Designing a minibinder against a probable glutathione S-transferase

The surface our binder covered was a patch of beta sheet, bordered by a short helical stretch and by loops. It offered nonpolar side chains in the middle, with charged groups and exposed backbone around the rim. It belonged to our target, a probable glutathione S-transferase from Pseudomonadota.

The target's sequence: MKQTEEGMLTLFYSPGACSLASHIALAESGLPYQAVRINTKNGDNCTPGYLRINRWGKVPALALEAGEVITEGTAIMTHVADSVPDRVLLPAPGTLDRAKAMEWMAFLASAVHPAFRTMFRAERVAGDSEQAIKNVREHGITALAEALEEAEHRASPSRFLVSDAFTLCDSYLTVFFLWSLRVPLKEKLPPIPRCAAVARQVLSRPTVKAVLAVEGIEP

The starting binder, 63 residues long: SLKSEIKGEFAYLHVLIKRGIGRAIRAAKASGLNLEELIKELYALRREVDRVFMEIIRKYFDQ

Here is the predicted structure of the unmutated complex.
């Protein structure tokens, strides 16, 4: 099938949320896009307007050239990378390195992200009780520490996660590195120097700095 | 803010218009009819929608 027609992509994001990884992917791709802020802290993701675009009501969501919407950060990143294969934002499909990249993406999405969400949104597990929230966080920080230790173990001593070249796995990890600097009970987390080194490489990229500025994030 | 909310509704409208045009293009392609010129016009319309919406956003929301 031929590459589809040219057109504007629209990313719906929330500043500093996991949608930052999709935002970086679009910026690195060179594809024409607009970024539309959905303030999830104000409940903008729950309005009838946004729900007509994305009934799941979460960010990120990417509207394609024909107005169809993809959700899930890993799906968005993969689609964006495969739309610009010459940029090599992910290894080529069908290779071992692509399998390793998808393994990283899945680990980050299914193990690391939920461990952070428990810490940031403890009330969604515990309800409104201050003591229940405290208990959820005290137990949750152990699970987060274990997830970050595993990420640190998987991280190669090489320059980037999959190879010596940047991929979108590295920018996805960088989102969680930034979260580790501000999560409740962060002082109980283990050191993650390999992850930090990868994140510093990603944060030094002019494209990434521009995205952070748009989102109002100071690294 | 009210201006930020209006910008959001404008973005939703942009996406929804393109979706409608996309559906029309797919229907024309699937029809079996010789609608090549209509399809070309629909693609041109979708490009113009992008241009107009971005112009309005710059004029009223990005200043």
């Amino acid at each position: 099938m031929k590459q589809t027609e040219e057109g504007m992509l629209t990313l719906f994001y929330s500043p500093g949320a996991c949608s930052l990884a999709s935002h970086i992917a679009l910026a690195e791709s060179g594809l024409p896009y607009q970024a539309v802020r959905i303030n999830t802290k104000n409940g903008d993701n729950c309005t009838p307007g946004y729900l007509r675009i994305n009934r799941w009501g979460k960010v990120p969501a990417l509207a394609l050239e024909a107005g169809e919407v993809i959700t899930e950060g890993t799906a968005i990143m993969t689609h964006v990378a495969d739309s610009v294969p010459d940029r090599v934002l992910l290894p080529a499909p069908g290779t071992l390195d692509r399998a390793k990249a998808m393994e990283w993406m899945a680990f980050l999405a299914s193990a690391v992200h939920p461990a952070f969400r428990t810490m940031f949104r403890a009330e969604r597990v515990a309800g409104d009780s201050e003591q229940a929230i405290k208990n959820v966080r005290e137990h949750g920080i152990t699970a987060l520490a274990e997830a970050l230790e595993e990420a640190e173990h998987r991280a190669s001593p090489s320059r980037f996660l999959v190879s010596d070249a940047f991929t979108l796995c590295d920018s996805y990890l960088t989102v969680f590195f930034l979260w580790s600097l501000r999560v409740p009970l962060k002082e109980k987390l283990p050191p993650i120097p390999r992850c930090a080194a990868v994140a510093r490489q990603v944060l030094s990229r002019p494209t990434v700095k521009a995205v952070l500025a748009v989102e109002g994030i100071e690294p | 803010s009210l201006k930020s909310e209006i910008k959001g509704e404008f973005a939703y409208l942009h996406v929804l218009i393109k979706r409608g045009i996309g559906r029309a293009i797919r229907a024309a392609k699937a029809s079996g009819l010789n609608l090549e010129e209509l399809i070309k016009e629909l693609y041109a319309l979708r490009r113009e929608v992008d241009r107009v919406f971005m112009e309005i956003i710059r004029k009223y929301f990005d200043q």

Every structure here, and every gain, loss or tie, was estimated by computation rather than measured.

In the starting model, the binder's first helix laid Ala11, Tyr12, Val15 and Leu16 against the target, while its Glu9 and Arg26 formed salt bridges with target Arg52 and Glu68. The second helix added contacts around target Met8. This design began as the current lead, and each candidate was made from, and compared with, the lead of the moment.

The first candidate combined Leu16His and Lys29Gly, both in the first helix. Leu16 had rested against target Ile53, while Lys29 had no regular partner. After these swaps, the predicted affinity was far lower. The binder could not be placed reliably, so there were no new contacts to read. A polar ring may have suited isoleucine poorly, and glycine may have loosened the helix.

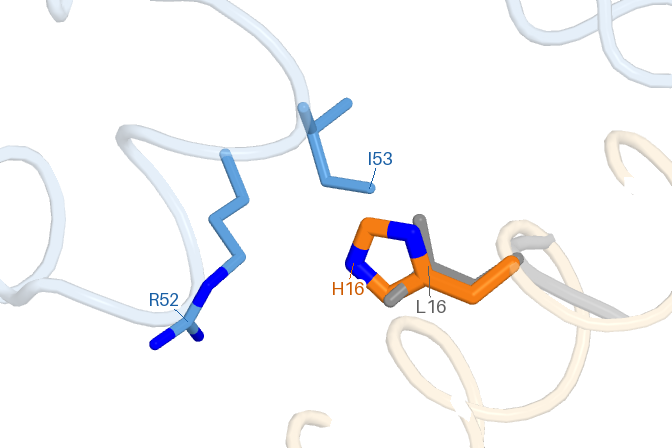
Leu16His beside target Arg52 and Ile53, with the old side chain gray, the new one orange and the target's residues blue. In every panel, a dashed line is a polar contact in that particular model; the discussion ignores those that don't recur across predictions.

Arg46Tyr changed a second-helix residue that lay against target Ala66. In predicted binding, it made the binder inferior to the current lead. No dependable arrangement emerged, but a rigid, neutral ring plausibly fitted this glutamate-rich neighborhood less well than a flexible, positive arginine.

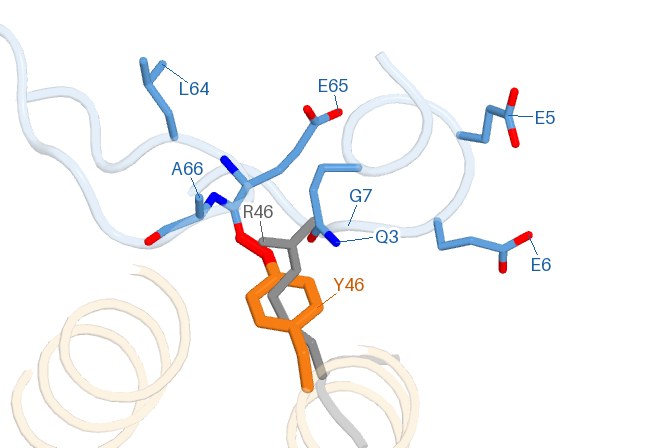
Arg46Tyr near target Glu5, Glu6, Glu65 and Ala66.

Next came Tyr12Phe with Lys18Leu. The binder's Tyr12 had nestled among target Phe12, Ile38, Gly49, Tyr50 and Ile53, and Lys18 had hydrogen-bonded to the backbone of target Met8 and Glu65. With both swaps, the complex was expected to form less readily. Its geometry was uncertain. Each swap removed a hydrogen-bonding group, and either could have been responsible.

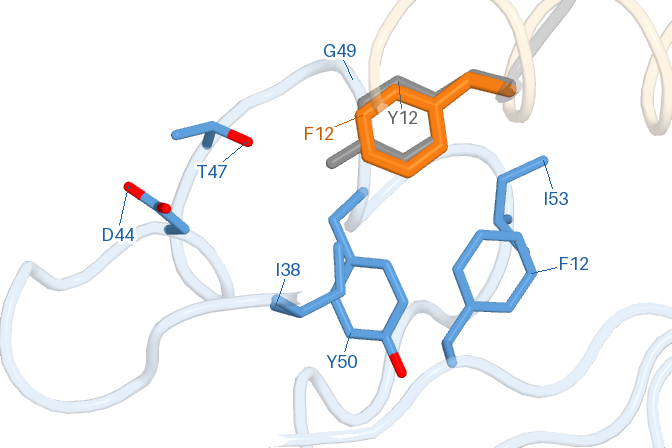
Tyr12Phe among target Phe12, Ile38, Gly49, Tyr50 and Ile53.

His14Arg replaced a first-helix histidine that hydrogen-bonded to target Gln34. This candidate was modelled as a compromised binder. It had no trustworthy placement, though one could suppose that arginine was too long to reproduce that bond.

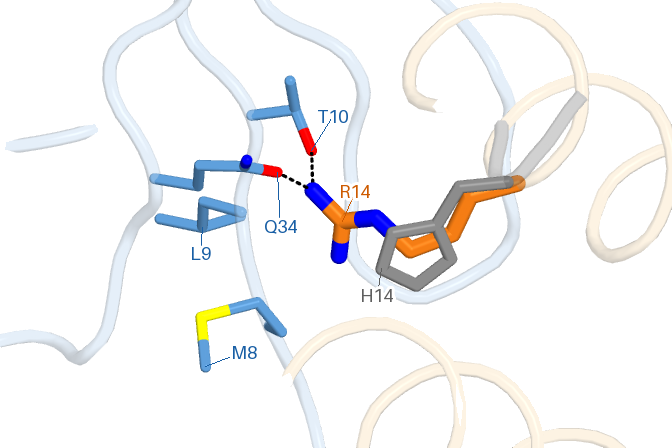
His14Arg near target Met8, Thr10 and Gln34.

Lys29Leu and Asp50Ala arrived together. Lys29 had stood clear of the target, whereas Asp50, on the second helix, had hydrogen-bonded to the backbone of target Met8. When these went in, computed affinity fell sharply. The model settled on no clear complex. Alanine's side chain could not make that bond, which made it the likelier cause, although it was never tested alone.

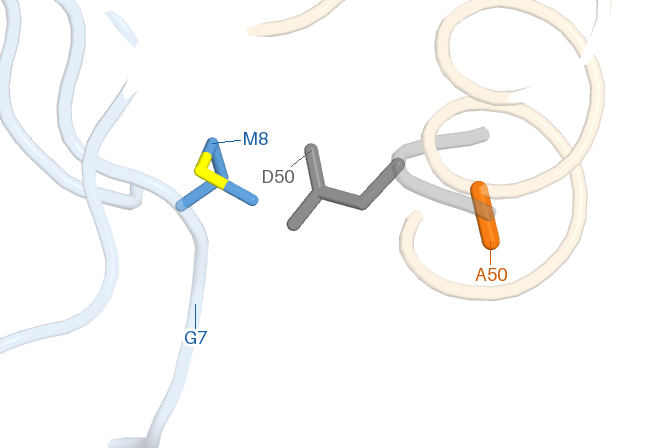
Asp50Ala, laid onto the earlier design's pose, beside target Gly7 and Met8.

His14Ser returned to the histidine that bonded to target Gln34. After this swap, predicted affinity was lower. The new contacts could not be trusted. Serine was perhaps too short to reach, and along with the arginine result it suggested that polarity alone was not enough here.

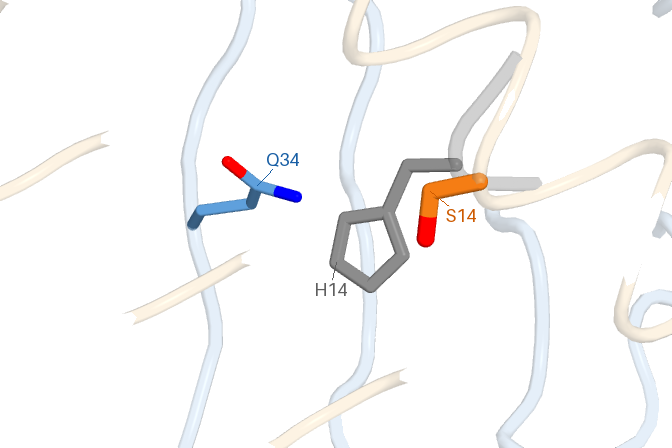
His14Ser beside target Gln34.

Ala24Met enlarged a first-helix residue with no lasting target contact. In predicted binding, it left the binder on par with the current lead, and it was not kept. Methionine found no partner either, which probably explained the tie.

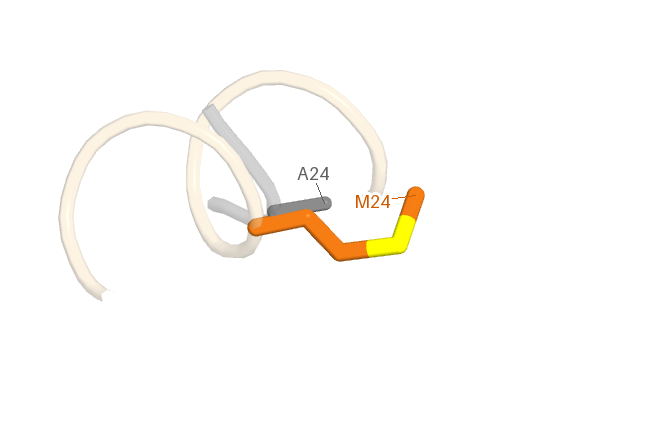
Ala24Met, with no target residue close enough to be drawn.

Arg46Met with Asp50Leu altered the second helix where it touched target Ala66 and bonded to the backbone of target Met8. The complex was expected to form far less readily. No reliable structure resulted, but two greasy side chains presumably made poor partners for exposed loop backbone.

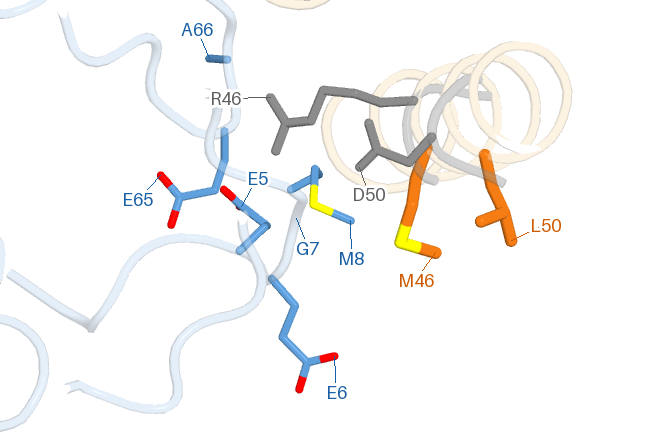
Arg46Met and Asp50Leu, laid onto the earlier design's pose, near target Glu6, Met8, Glu65 and Ala66.

Lys18Tyr changed only the lysine that bridged the backbones of target Met8 and Glu65. In the prediction, it behaved as a severely compromised binder. Its position on the target was unresolved. Lysine's slender chain and ammonium tip could serve several carbonyls at once, something a bulky phenol probably could not imitate.

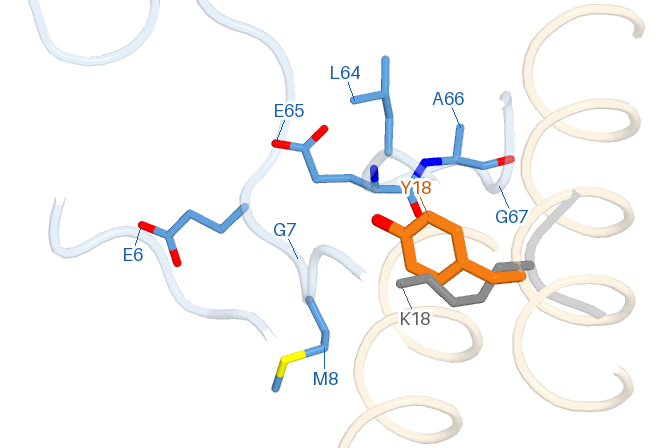
Lys18Tyr, laid onto the earlier design's pose, near target Met8, Leu64 and Glu65.

Val15Ile came paired with Asp62Glu. Val15 had sat among target Thr10, Phe12, Ile53, Ala63 and Gly67, while Asp62, in the binder's tail, had no consistent contact. When these went in, computed affinity rose sharply, and the candidate became the current lead. Ile15 kept those neighbors except Thr10, and Glu62 still had no steady partner. The whole binder shifted. Its Ser4 gained a hydrogen bond to target Asp44, and its Lys7 one to the backbone of target Arg37. Its Ala11 moved from target Val36 to Phe12, while its Tyr12 left target Phe12 and Ile38. Isoleucine's extra carbon may have reseated the helix, but neither swap was tested separately.

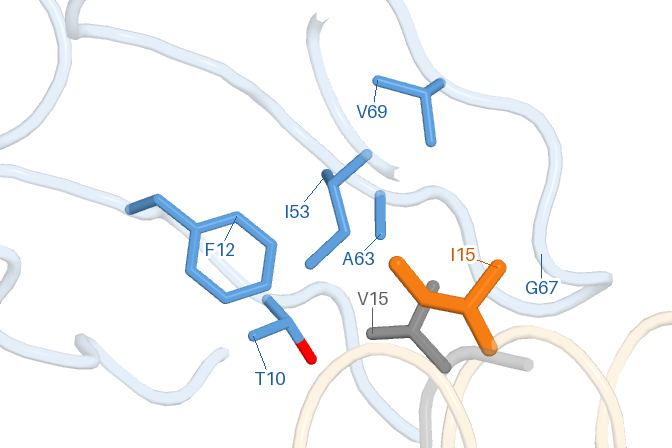
Val15Ile among target Thr10, Phe12, Ile53, Ala63 and Gly67.

On that background, Asp50Glu lengthened the side chain that touched target Met8 and bonded to its backbone. After the swap, predicted affinity was far lower. Glutamate kept both interactions, but the binder's Arg46 lost a hydrogen bond to the backbone of target Glu6. With the charge unchanged, the added length had probably disturbed a closely spaced polar network.

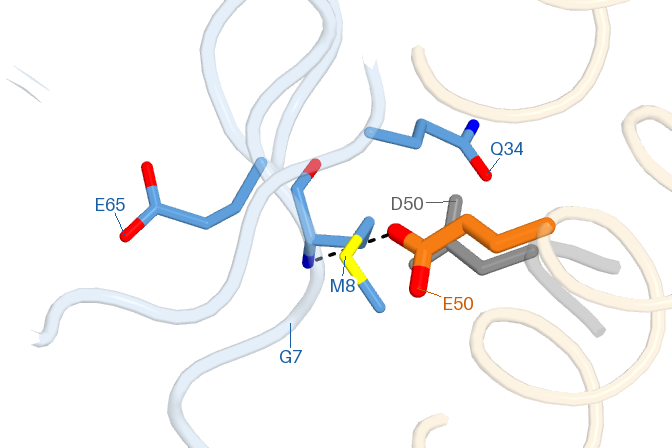
Asp50Glu near target Gly7, Met8, Gln34 and Glu65.

His14Phe replaced a histidine that by now only grazed target Thr10 and Gln34. In predicted binding, it made the binder superior to the current lead, and it was carried forward. Phe14 settled on target Thr10. The binder's Met54 and Ile57 gained contact with target Val36, and its Tyr12 with target Gly49, although Ile15 left target Ala63 and Gly67. A flat ring, which arginine and serine lacked, may have mattered all along, and with the Gln34 bond already gone, a nonpolar ring had little to lose.

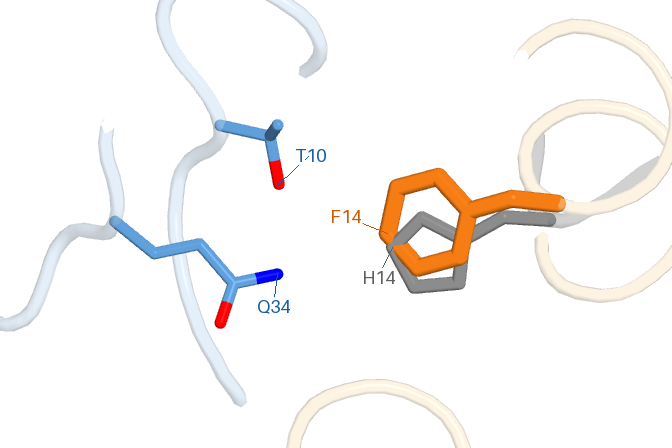
His14Phe beside target Thr10 and Gln34.

Ala27Glu and Phe53Tyr followed. Ala27 lay off the interface, while Phe53, on the second helix, leaned on target Val36. With both swaps, the complex was expected to form far less readily. Glu27 stayed unengaged, and Tyr53 touched target Gln34 as well as Val36. Among other rearrangements, the binder's Phe14 lost target Thr10 and its Met54 lost target Val36. The added hydroxyl may have crowded this cluster, though an effect of Glu27 could not be excluded.

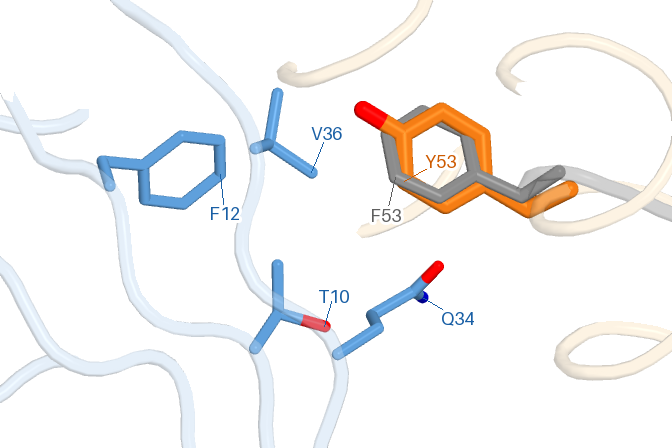
Phe53Tyr near target Thr10, Phe12, Gln34 and Val36.

Tyr43Glu changed a second-helix ring that rested on target Glu5. This candidate was modelled as a weaker binder. Glu43 made no lasting contact, and the binder's Arg47 let go of target Thr4, although its Arg46 gained a salt bridge with target Glu65. Like charges had plausibly pushed the target's acidic N-terminal segment away.

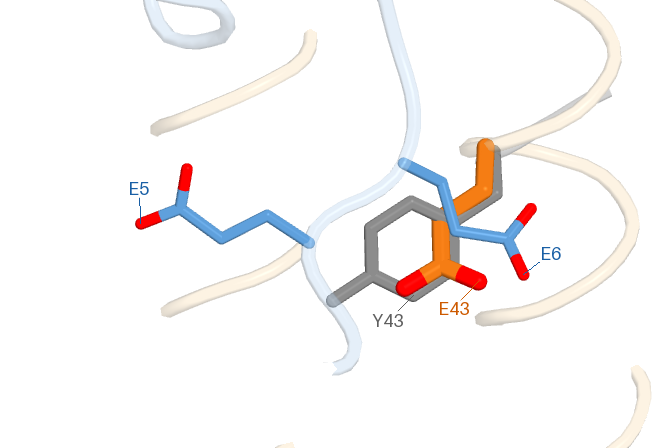
Tyr43Glu beside target Glu5 and Glu6.

Phe53Gly removed the side chain that met target Val36. When it went in, computed affinity fell steeply. Glycine offered no replacement contact. Despite some new packing elsewhere, the binder's Phe14 lost target Thr10, and its Lys18 lost the bond to target Met8. The ring had probably supported its neighbors, and glycine may also have destabilized the helix.

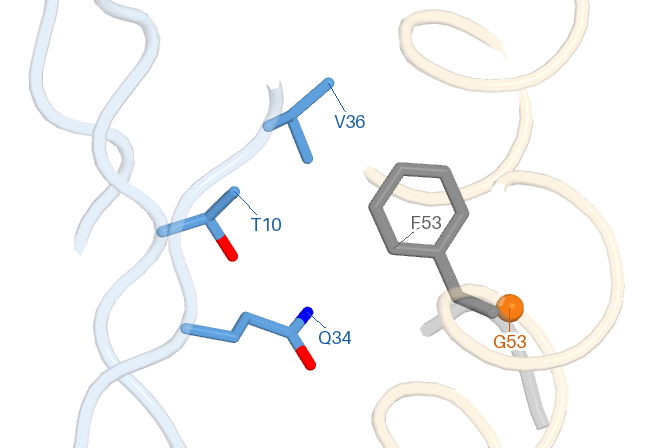
Phe53Gly near target Thr10, Gln34 and Val36.

Leu2Lys was tried with Ala11Ser. Leu2 had no regular partner, and Ala11 sat against target Phe12. After these swaps, predicted affinity was far lower. Lys2 remained free, Ser11 hydrogen-bonded to target Gln34, and the binder shifted, giving up its bonds from Ser4 to target Asp44 and from Lys7 to target Arg37. The hydroxyl may have drawn the helix into a poorer position, though the pairing left the cause open.

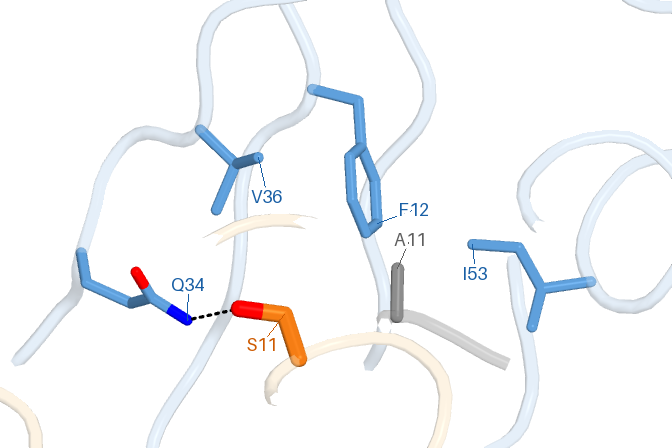
Ala11Ser among target Phe12, Gln34, Val36 and Ile53.

Arg19Asn shortened a first-helix residue that lay on target Gly67 and bonded to its backbone. In predicted binding, it made the binder inferior to the current lead. Asn19 still touched Gly67, but the hydrogen bond now ran from its own backbone to that of target Ala66, and the binder's Arg47 lost target Thr4. Arginine's reach seemed to matter at this loop.

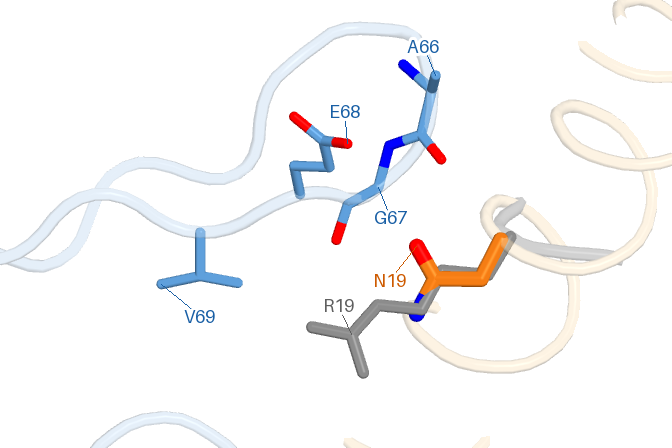
Arg19Asn beside target Ala66, Gly67, Glu68 and Val69.

Glu5Gln neutralized a first-helix residue that only brushed target Thr47. The complex was expected to form about as readily as before, and the current lead stayed. Gln5 was just as peripheral. The binder's Lys18 lost its bond to target Leu64, and its Arg47 stopped resting on target Thr4, apparently at little cost.

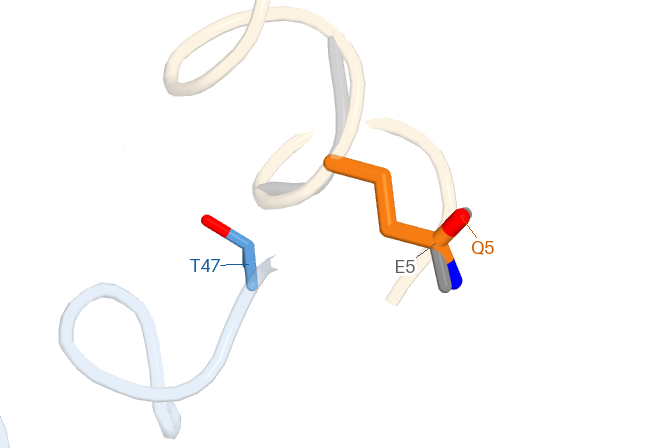
Glu5Gln beside target Thr47.

The best design overall therefore carried His14Phe, Val15Ile and Asp62Glu. It was predicted to bind far better than the start, with a confidently modelled interface in which Glu62 now reached target Arg37.

Its sequence: SLKSEIKGEFAYLFILIKRGIGRAIRAAKASGLNLEELIKELYALRREVDRVFMEIIRKYFEQ

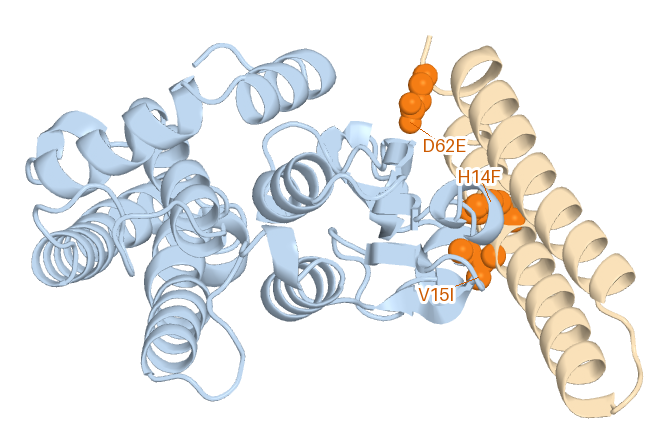
The whole final complex, with the target pale blue, the binder pale orange and the side chains changed by His14Phe, Val15Ile and Asp62Glu as orange spheres.

So what did this target want from a binder? The predictions favored a closely fitted nonpolar center. On the binder's first helix, that meant a small Ala11 against target Phe12, an aromatic Tyr12 by target Gly49 and Ile53, a nonpolar ring at 14 over target Thr10, and a branched Ile15 on target Phe12 and Ile53. On the second helix, it meant Phe53, Met54 and Ile57 gathered around target Val36.

At the rim, the predictions favored polar side chains of a length that matched the target's exposed backbone: long, positive Lys18, Arg19 and Arg46, and a short, acidic Asp50. They disfavored greasy or aromatic replacements in that network, a longer acid at binder position 50, a negative charge at 43 and the loss of the ring at 53. Added polarity at 11, 16 and 53 also fared badly, though only paired swaps tested it. A new hydrogen bond or salt bridge did not by itself improve a prediction, so each swap had to be judged by what happened to its neighbors as well.